# A nanobody against a putative Fis-like DNA-binding protein

The surface in question is a helical face and an adjoining loop of a putative Fis-like DNA-binding protein from Gammaproteobacteria, where charged side chains mingle with hydrophobic ones. All structures and binding effects here come from prediction, with no laboratory measurement behind them.

Target: MHEGKGPGPGQGPGRGGDGAVGGPIREAVTRALDDYFRELDGHDCNGLYRLVLNEVEVPLLESVMDYCSGNQTRAAQLLGLNRATLRKKLREHGIDYN

Starting nanobody: QVQLQESGGGLVQAGGSLRLSCAASGSISRIIRMGWYRQAPGKLRELVAAILNNGYATYADSVKGRFTISRDNAKNTVYLQMNSLKAEDTAVYYCNALTFEGGRLRFYWGQGTQVTVSS

Folding the sequences together gives this model.
């Protein structure tokens, strides 16, 4: 395990100024990024924005598609996306639903 | 545990080409990104190219247009095609896998393969 220059978290989930806590999604992203920067050990990086968005988008789309039993019209409505956009994202992530 | 095995490094003349391969084995279902870092003497490792599970690729500015990363999902192997090589591409190239397992992100590294570009 590389114990490099650890991340210096300025604010994490559950540290809101008015006592509000971040929800489970915010907390998960923050924890993942803390791990990422620790593993990076001070080396250079790029592409982090897209990495994080892809990791969140996959479970979001899979869960909603499962909930809708593969019905793209219902899933698009639930997600607040138009159907063409949903179909593009599903193809982009390789999510195959019969 | 993910194991990574690199191949394809070597000595090449400036302007030439090499193709690196990295085969992943072990707990590969947890891999969310594979890619290549490189480390020149006296420098930190820098991300050269990476490919996400959805096929999205990113590149360091210094290699855009010359290097191409690709993935063979059936073989769990990523490739780095390096064209128009320059002396500044000389480095040890490390395959890298980023996983998410047990609630944690983890890096896995290959042993590295030397690429030397002679002028």
């Amino acid at each position: 395990m590389h114990e490099g220059k650890g991340p210096g978290p300025g604010q994490g989930p559950g540290r809101g100024g008015d006592g509000a806590v971040g929800g489970p999604i915010r907390e998960a992203v923050t924890r993942a990024l803390d791990d990422y920067f620790r593993e990076l050990d001070g080396h250079d990086c790029n592409g982090l924005y897209r990495l994080v968005l892809n990791e969140v988008e996959v479970p979001l789309l899979e869960s909603v598609m499962d909930y809708c039993s593969g019905n793209q019209t219902r899933a698009a409505q639930l997600l607040g996306l138009n159907r063409a956009t949903l179909r593009k994202k599903l193809r982009e992530h390789g999510i195959d639903y019969n | 545990q993910v194991q990574l095995q690199e191949s394809g490094g070597g000595l090449v003349q400036a302007g030439g080409s090499l193709r690196l391969s990295c085969a992943a084995s072990g707990s590969i279902s947890r891999i969310i990104r594979m890619g290549w870092y490189r480390q020149a003497p006296g420098k930190l490792r820098e991300l050269v190219a990476a490919i996400l599970n959805n096929g999205y690729a990113t590149y360091a500015d210094s290699v855009k247009g010359r290097f191409t990363i690709s993935r063979d999902n059936a073989k769990n192997t990523v490739y780095l095609q390096m064209n128009s090589l320059k002396a500044e591409d000389t480095a040890v190239y490390y395959c890298n896998a980023l996983t998410f397992e047990g609630g944690r992100l983890r890096f896995y590294w290959g042993q590295g393969t030397q690429v030397t570009v002679s002028s």

Numbering is sequential along each chain, with no antibody scheme. Each mutant is built on, and compared with, the working design, the best so far.

## Tyrosine in place of Leu98

The binder's Leu98, in CDR3, has no assignable contacts, because the starting nanobody cannot be placed reliably. Tyrosine here is a probable impairment to predicted binding. The placement stays uncertain, leaving no structural explanation.

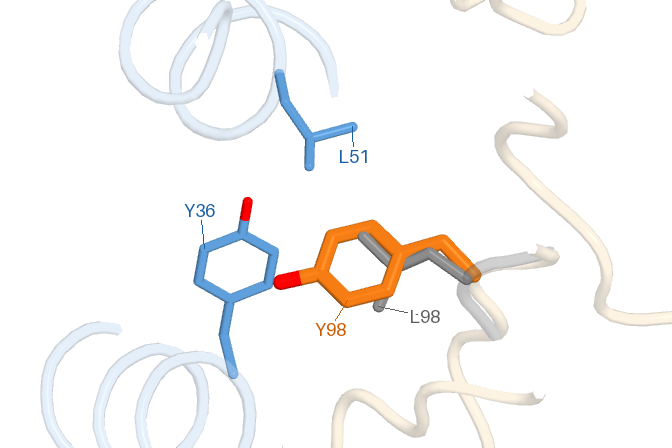
Tyrosine in place of Leu98 (old side chain gray, new orange), with target Tyr36 and Leu51 in blue. Each close-up shows one of several predicted models, with close polar atoms joined by dashes; the description keeps to bonds found in a majority of the models.

## Threonine in place of Tyr56, valine in place of Leu105

Consider shrinking these CDR2 and CDR3 side chains, neither with a defined partner. Predicted affinity is neither raised nor lowered appreciably. The mutant also lacks a dependable orientation, and we keep the original.

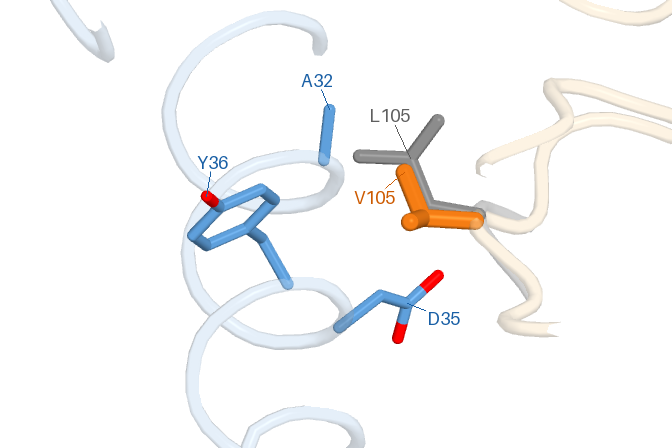
Valine in place of Leu105, with target Ala32, Asp35 and Tyr36.

## Tyrosine in place of Asn54, proline in place of Leu98

The binder's Asn54, in CDR2, is as unplaced as Leu98. With both replacements, the complex is expected to be less stable. Docking remains ambiguous, and their effects cannot be separated.

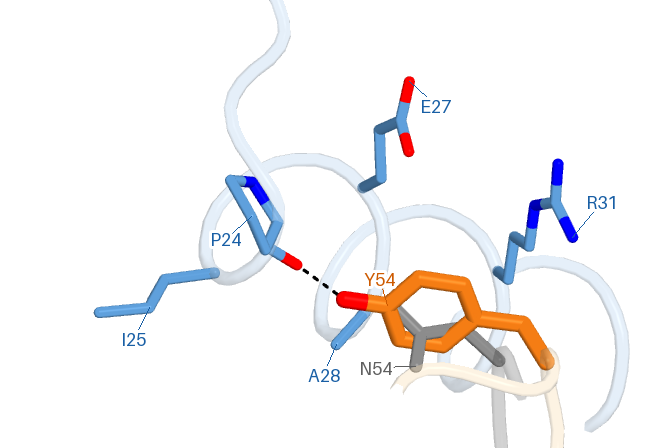
Tyrosine in place of Asn54, the old binder overlaid on the new pose, with target Pro24, Ile25, Glu27, Ala28 and Arg31.

## Tryptophan in place of Leu98

Leu98, still without known partners, now gives way to the largest aromatic. The model says this weakens the interface. No trustworthy pose emerges, though with the tyrosine result it hints that large polar rings fit poorly.

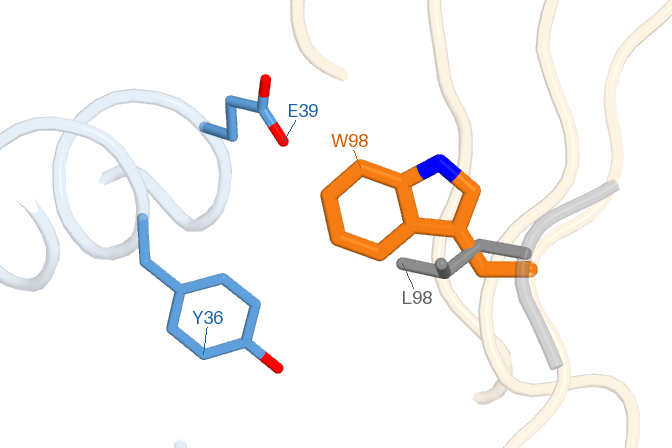
Tryptophan in place of Leu98, the old binder overlaid on the new pose, with target Tyr36 and Glu39.

## Isoleucine in place of Leu98, alanine in place of Arg104, tyrosine in place of Phe107

None of these CDR3 residues has established contacts. Swapping in all three gives a weaker predicted binder. It too is unplaced, so the cause is unclear.

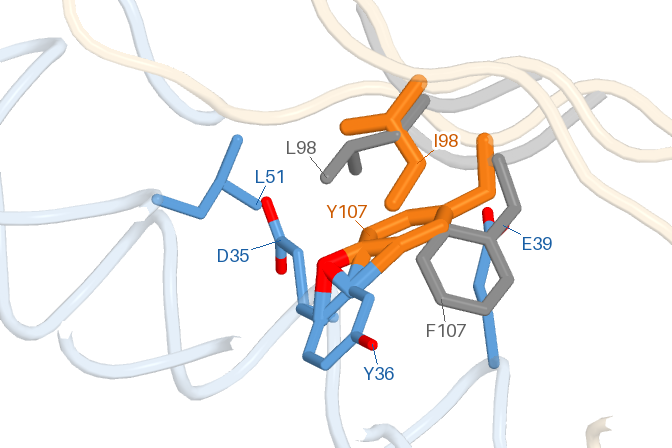
Tyrosine in place of Phe107 and isoleucine in place of Leu98, the old binder overlaid on the new pose, with target Asp35, Tyr36, Glu39 and Leu51.

## Histidine in place of Arg30, proline in place of Ile32, valine in place of Thr99

Arg30 and Ile32 lie in CDR1 and Thr99 in CDR3, all without defined contacts. This mutant performs far better in prediction and becomes the working design.

Now we have a credible pose. His30 hydrogen-bonds to the target's Glu55, and both it and Pro32 rest against that glutamate, while Val99 makes no consistent contact. Proline may stiffen CDR1 and position the histidine, but the credit belongs to the set.

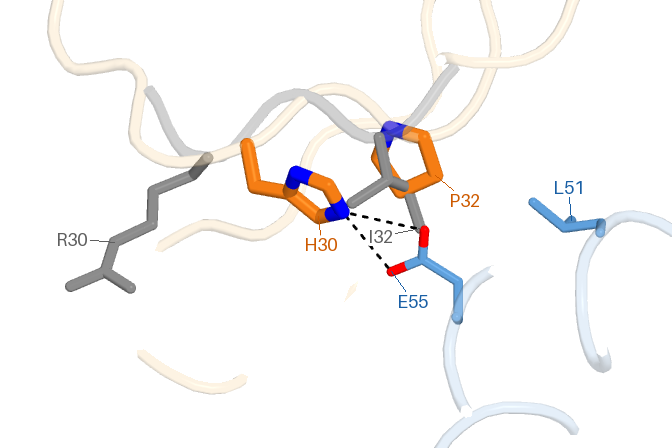
Proline in place of Ile32 and histidine in place of Arg30, with target Leu51 and Glu55.

## Aspartate in place of His30

His30 leans on the target's Glu55 and hydrogen-bonds to it. Aspartate here is a probable severe impairment to computed binding. Its carboxylate sits near the glutamate's, presumably trading a hydrogen bond for repulsion.

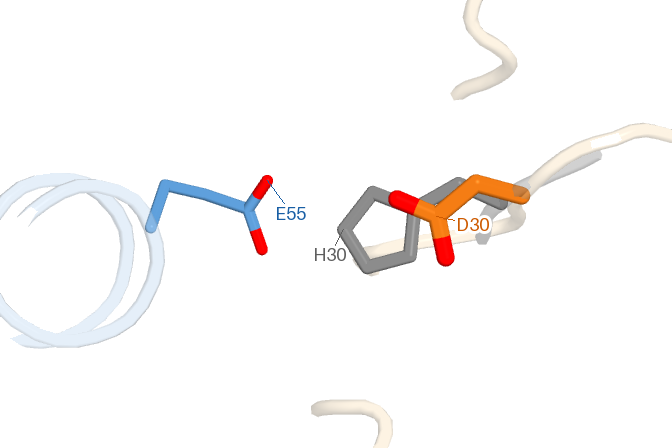
Aspartate in place of His30, with target Glu55.

## Glutamine in place of Arg33

Consider glutamine for this CDR1 arginine, which only grazes the target's Tyr36, Cys45 and Leu51. Predicted affinity is essentially unchanged, and arginine stays. Glutamine brushes Tyr36, Asn46 and Leu51, while the binder's Leu98 reaches Leu51 and its Arg104 reaches Asp35. The positive charge seems dispensable.

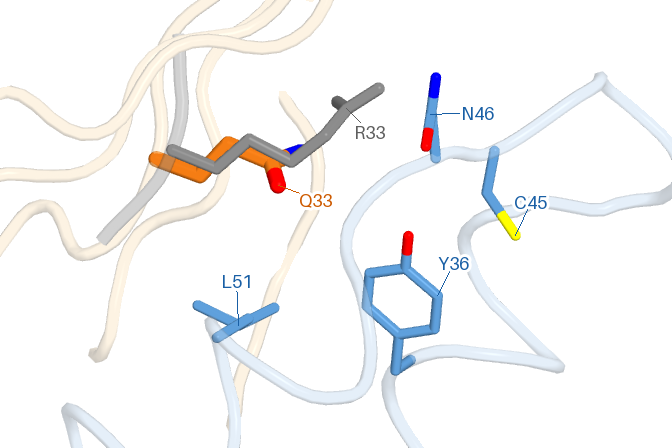
Glutamine in place of Arg33, with target Tyr36, Cys45, Asn46 and Leu51.

## Arginine in place of His30, isoleucine in place of Pro32, glutamate in place of Arg33

The first two replacements restore starting residues where the binder meets the target's Glu55; the third reverses a lightly touching charge. Together they should make the complex far less stable. The defined pose disappears, suggesting that Val99 cannot sustain it, although the new glutamate may share the blame.

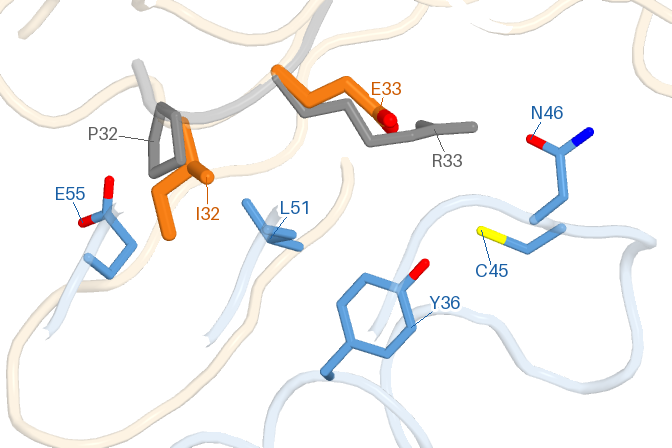
Glutamate in place of Arg33 and isoleucine in place of Pro32, overlaid on the earlier pose, with target Tyr36, Cys45, Asn46, Leu51 and Glu55.

## Isoleucine in place of Phe107

Phe107 lies against the target's Tyr36, Glu39 and Leu40, with a backbone hydrogen bond to Glu39. The model says isoleucine leaves the interface about as strong, so the working design stands. These contacts all survive, suggesting that no ring is needed. The binder's Leu105 loses its backbone hydrogen bond to Asp35 at no evident cost.

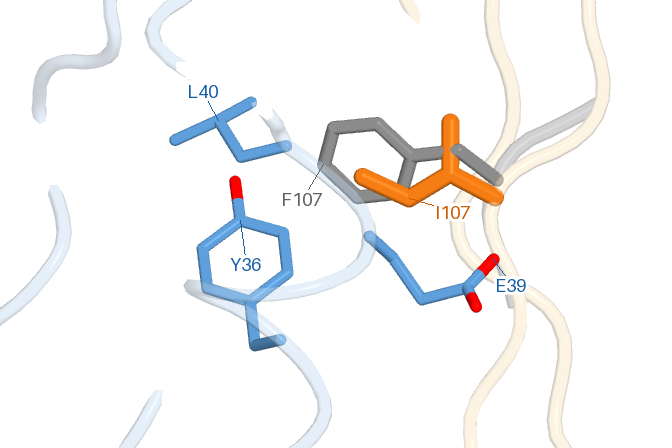
Isoleucine in place of Phe107, with target Tyr36, Glu39 and Leu40.

## Threonine in place of Arg33, leucine in place of Phe107

Arg33 skims the target's Tyr36, and Phe107 presses against it. Swapping in this pair gives a much weaker predicted binder, with no reliable placement. Each position has tolerated another replacement, so side-chain shape may matter, but we cannot say at which.

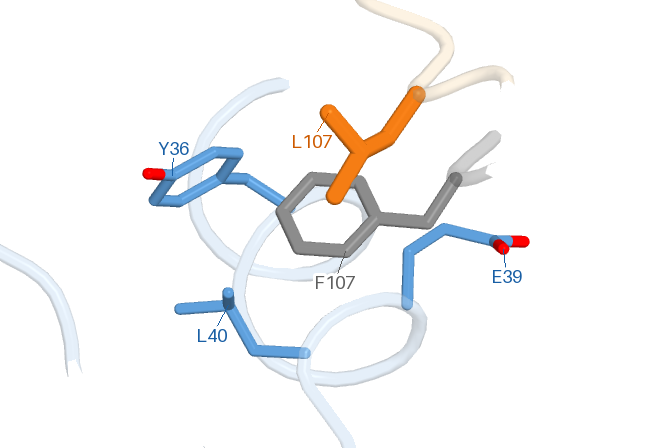
Leucine in place of Phe107, with target Tyr36, Glu39 and Leu40.

## Proline in place of Leu105

Leu105 touches the target's Ala32, and its backbone hydrogen-bonds to Asp35. The proline mutant performs worse in prediction. It rests on Asp35 and Tyr36, losing both old contacts, while the binder's Leu98 gains Leu51. Since that hydrogen bond appeared expendable earlier, lost packing or a constrained backbone is the likelier cause.

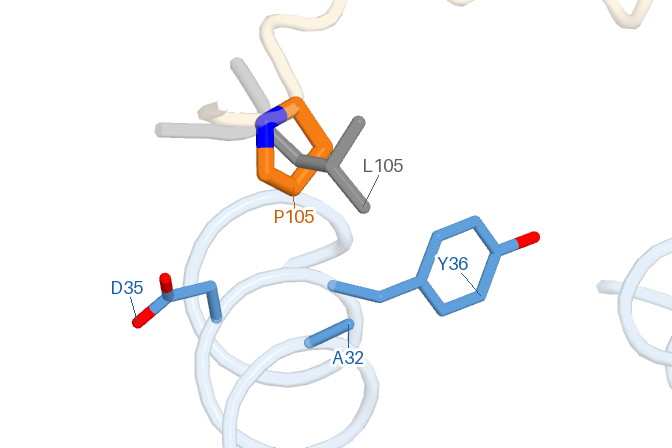
Proline in place of Leu105, with target Ala32, Asp35 and Tyr36.

## Isoleucine in place of Pro32, histidine in place of Thr58

Pro32 sits against the target's Glu55, and Thr58, in CDR2, hydrogen-bonds to the loop residue Asn46. The pair is a probable severe impairment to modelled binding. The pose dissolves, as it did when isoleucine last returned to position 32, but disrupting the Asn46 bond could also be responsible.

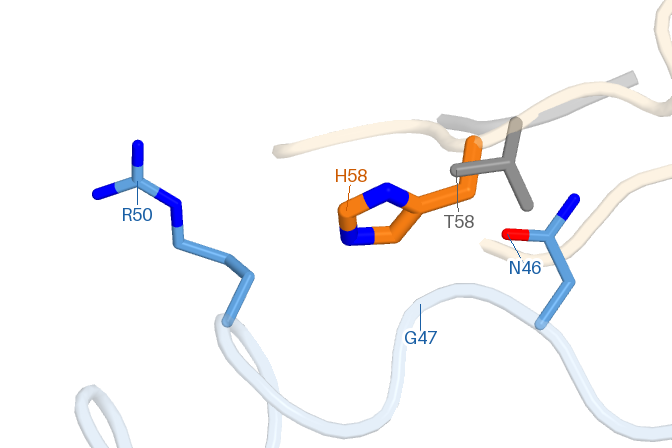
Histidine in place of Thr58, with target Asn46, Gly47 and Arg50.

## Tryptophan in place of Leu105, isoleucine in place of Phe107

Consider changing both Leu105, on the target's Ala32 and Asp35, and Phe107, on Tyr36, Glu39 and Leu40. Predicted affinity is raised, and both replacements enter the working design.

Trp105 spans Ala32, Tyr36, Leu51 and Glu55, while Ile107 keeps the phenylalanine's contacts. The binder's Leu98 also meets Leu51, and its Arg104 forms a salt bridge with Glu39. Isoleucine alone was neutral, so the gain probably comes from the broad indole covering more hydrophobic surface.

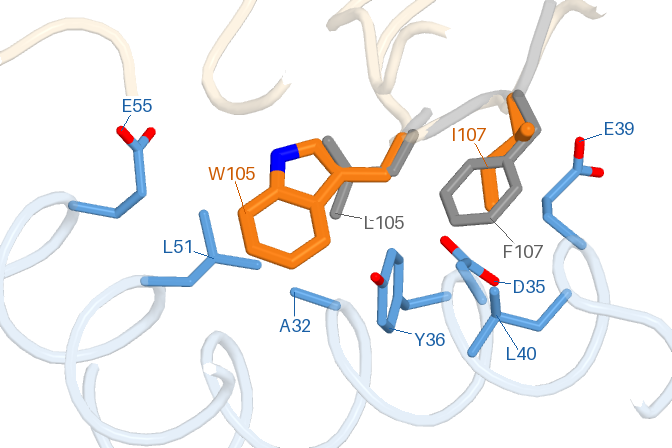
Tryptophan in place of Leu105 and isoleucine in place of Phe107, with target Ala32, Asp35, Tyr36, Glu39, Leu40, Leu51 and Glu55.

## Glycine in place of Trp105

Trp105 covers the target from Ala32 and Tyr36 across to Leu51 and Glu55. Assuming the binder acquires glycine, the predicted complex is far less stable. No convincing pose remains, plausibly because glycine removes that packing and loosens CDR3.

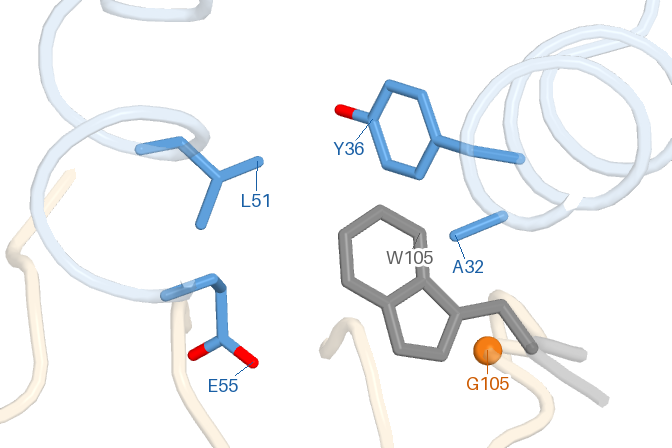
Glycine in place of Trp105, with target Ala32, Tyr36, Leu51 and Glu55.

## Glycine in place of Pro32, phenylalanine in place of Leu98

Pro32 contacts the target's Glu55, and Leu98 its Tyr36 and Leu51. The model says the pair leaves interface strength about the same, so neither is kept.

Gly32 just skims Leu51 and Glu55, and Phe98 retains the leucine's partners. The binder's Tyr37 gains Asp44; Trp105 gives up Leu51 for packing and a backbone hydrogen bond with Asp35; Ile107 loses Tyr36. Gains and losses may cancel. Proline is evidently not essential in this combination.

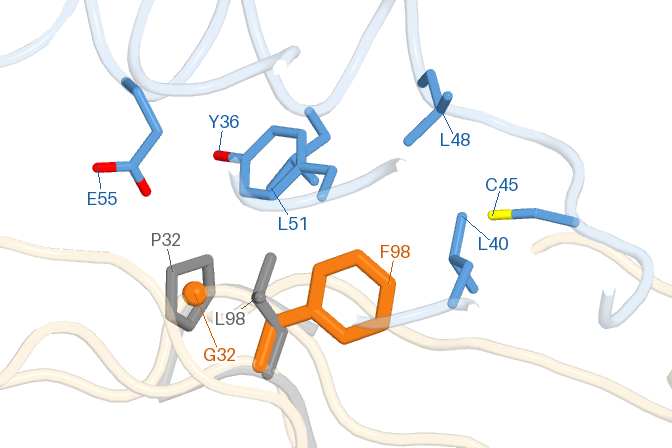
Phenylalanine in place of Leu98 and glycine in place of Pro32, with target Tyr36, Leu40, Cys45, Leu48, Leu51 and Glu55.

## Threonine in place of Phe100

Phe100, in CDR3, has no persistent target contact. Swapping in threonine gives a stronger predicted binder, which becomes the working design.

Thr100 has no lasting contact either, so the effect is presumably indirect, through loop shape. Trp105 gains a backbone hydrogen bond to the target's Asp35, while Arg104 loses its Glu39 salt bridge and lies against the like-charged Arg31. These mixed shifts do not fully explain the gain.

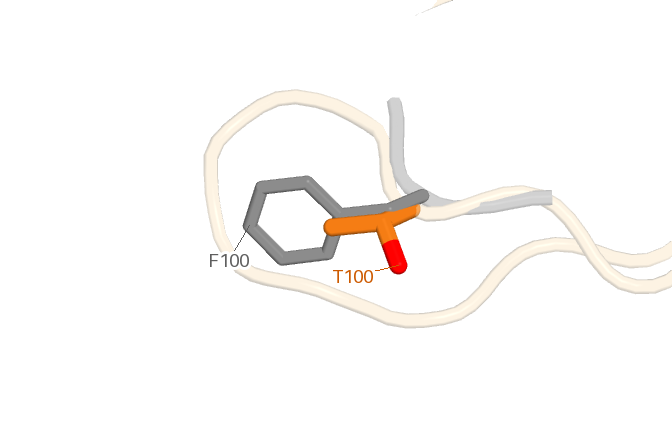
Threonine in place of Phe100, with no target residue close enough to draw.

## What this target wants

The best design carries His30, Pro32, Val99, Thr100, Trp105 and Ile107. It is confidently placed and predicted to bind far better than the start.

Final nanobody: QVQLQESGGGLVQAGGSLRLSCAASGSISHIPRMGWYRQAPGKLRELVAAILNNGYATYADSVKGRFTISRDNAKNTVYLQMNSLKAEDTAVYYCNALVTEGGRWRIYWGQGTQVTVSS

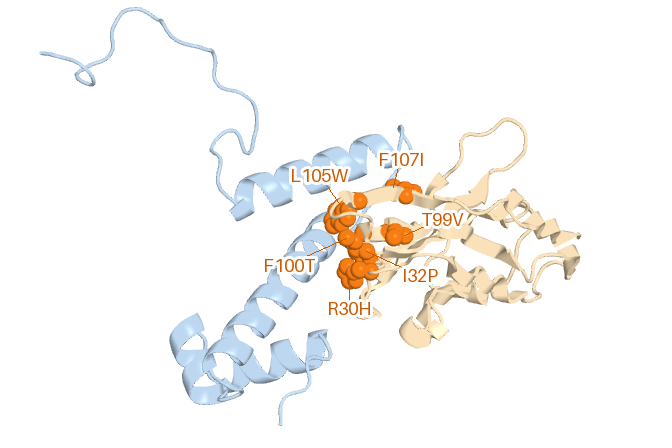
The whole final complex, target pale blue and binder pale orange, with side chains that differ from the start as orange spheres.

The predictions favor covering the target's Tyr36 and Leu51 with hydrophobic CDR3 side chains: tryptophan at 105, leucine at 98, and isoleucine or phenylalanine at 107, which extends to Leu40. In CDR1 they favor histidine at 30, hydrogen-bonded to Glu55, alongside proline at 32. At 100, away from the target, threonine beats phenylalanine.

Around this core, the binder's Arg104 and Arg106 pair with the target's Asp35 and Glu39, Thr58 hydrogen-bonds to Asn46, and the framework's Tyr37, Arg45, Leu47 and Trp109 meet the loop from His43 to Asn46. None of these binder residues was replaced on its own.

The predictions argue against an acid facing Glu55, glycine or proline at 105 and, more tentatively, isoleucine at 32 and tyrosine or tryptophan at 98.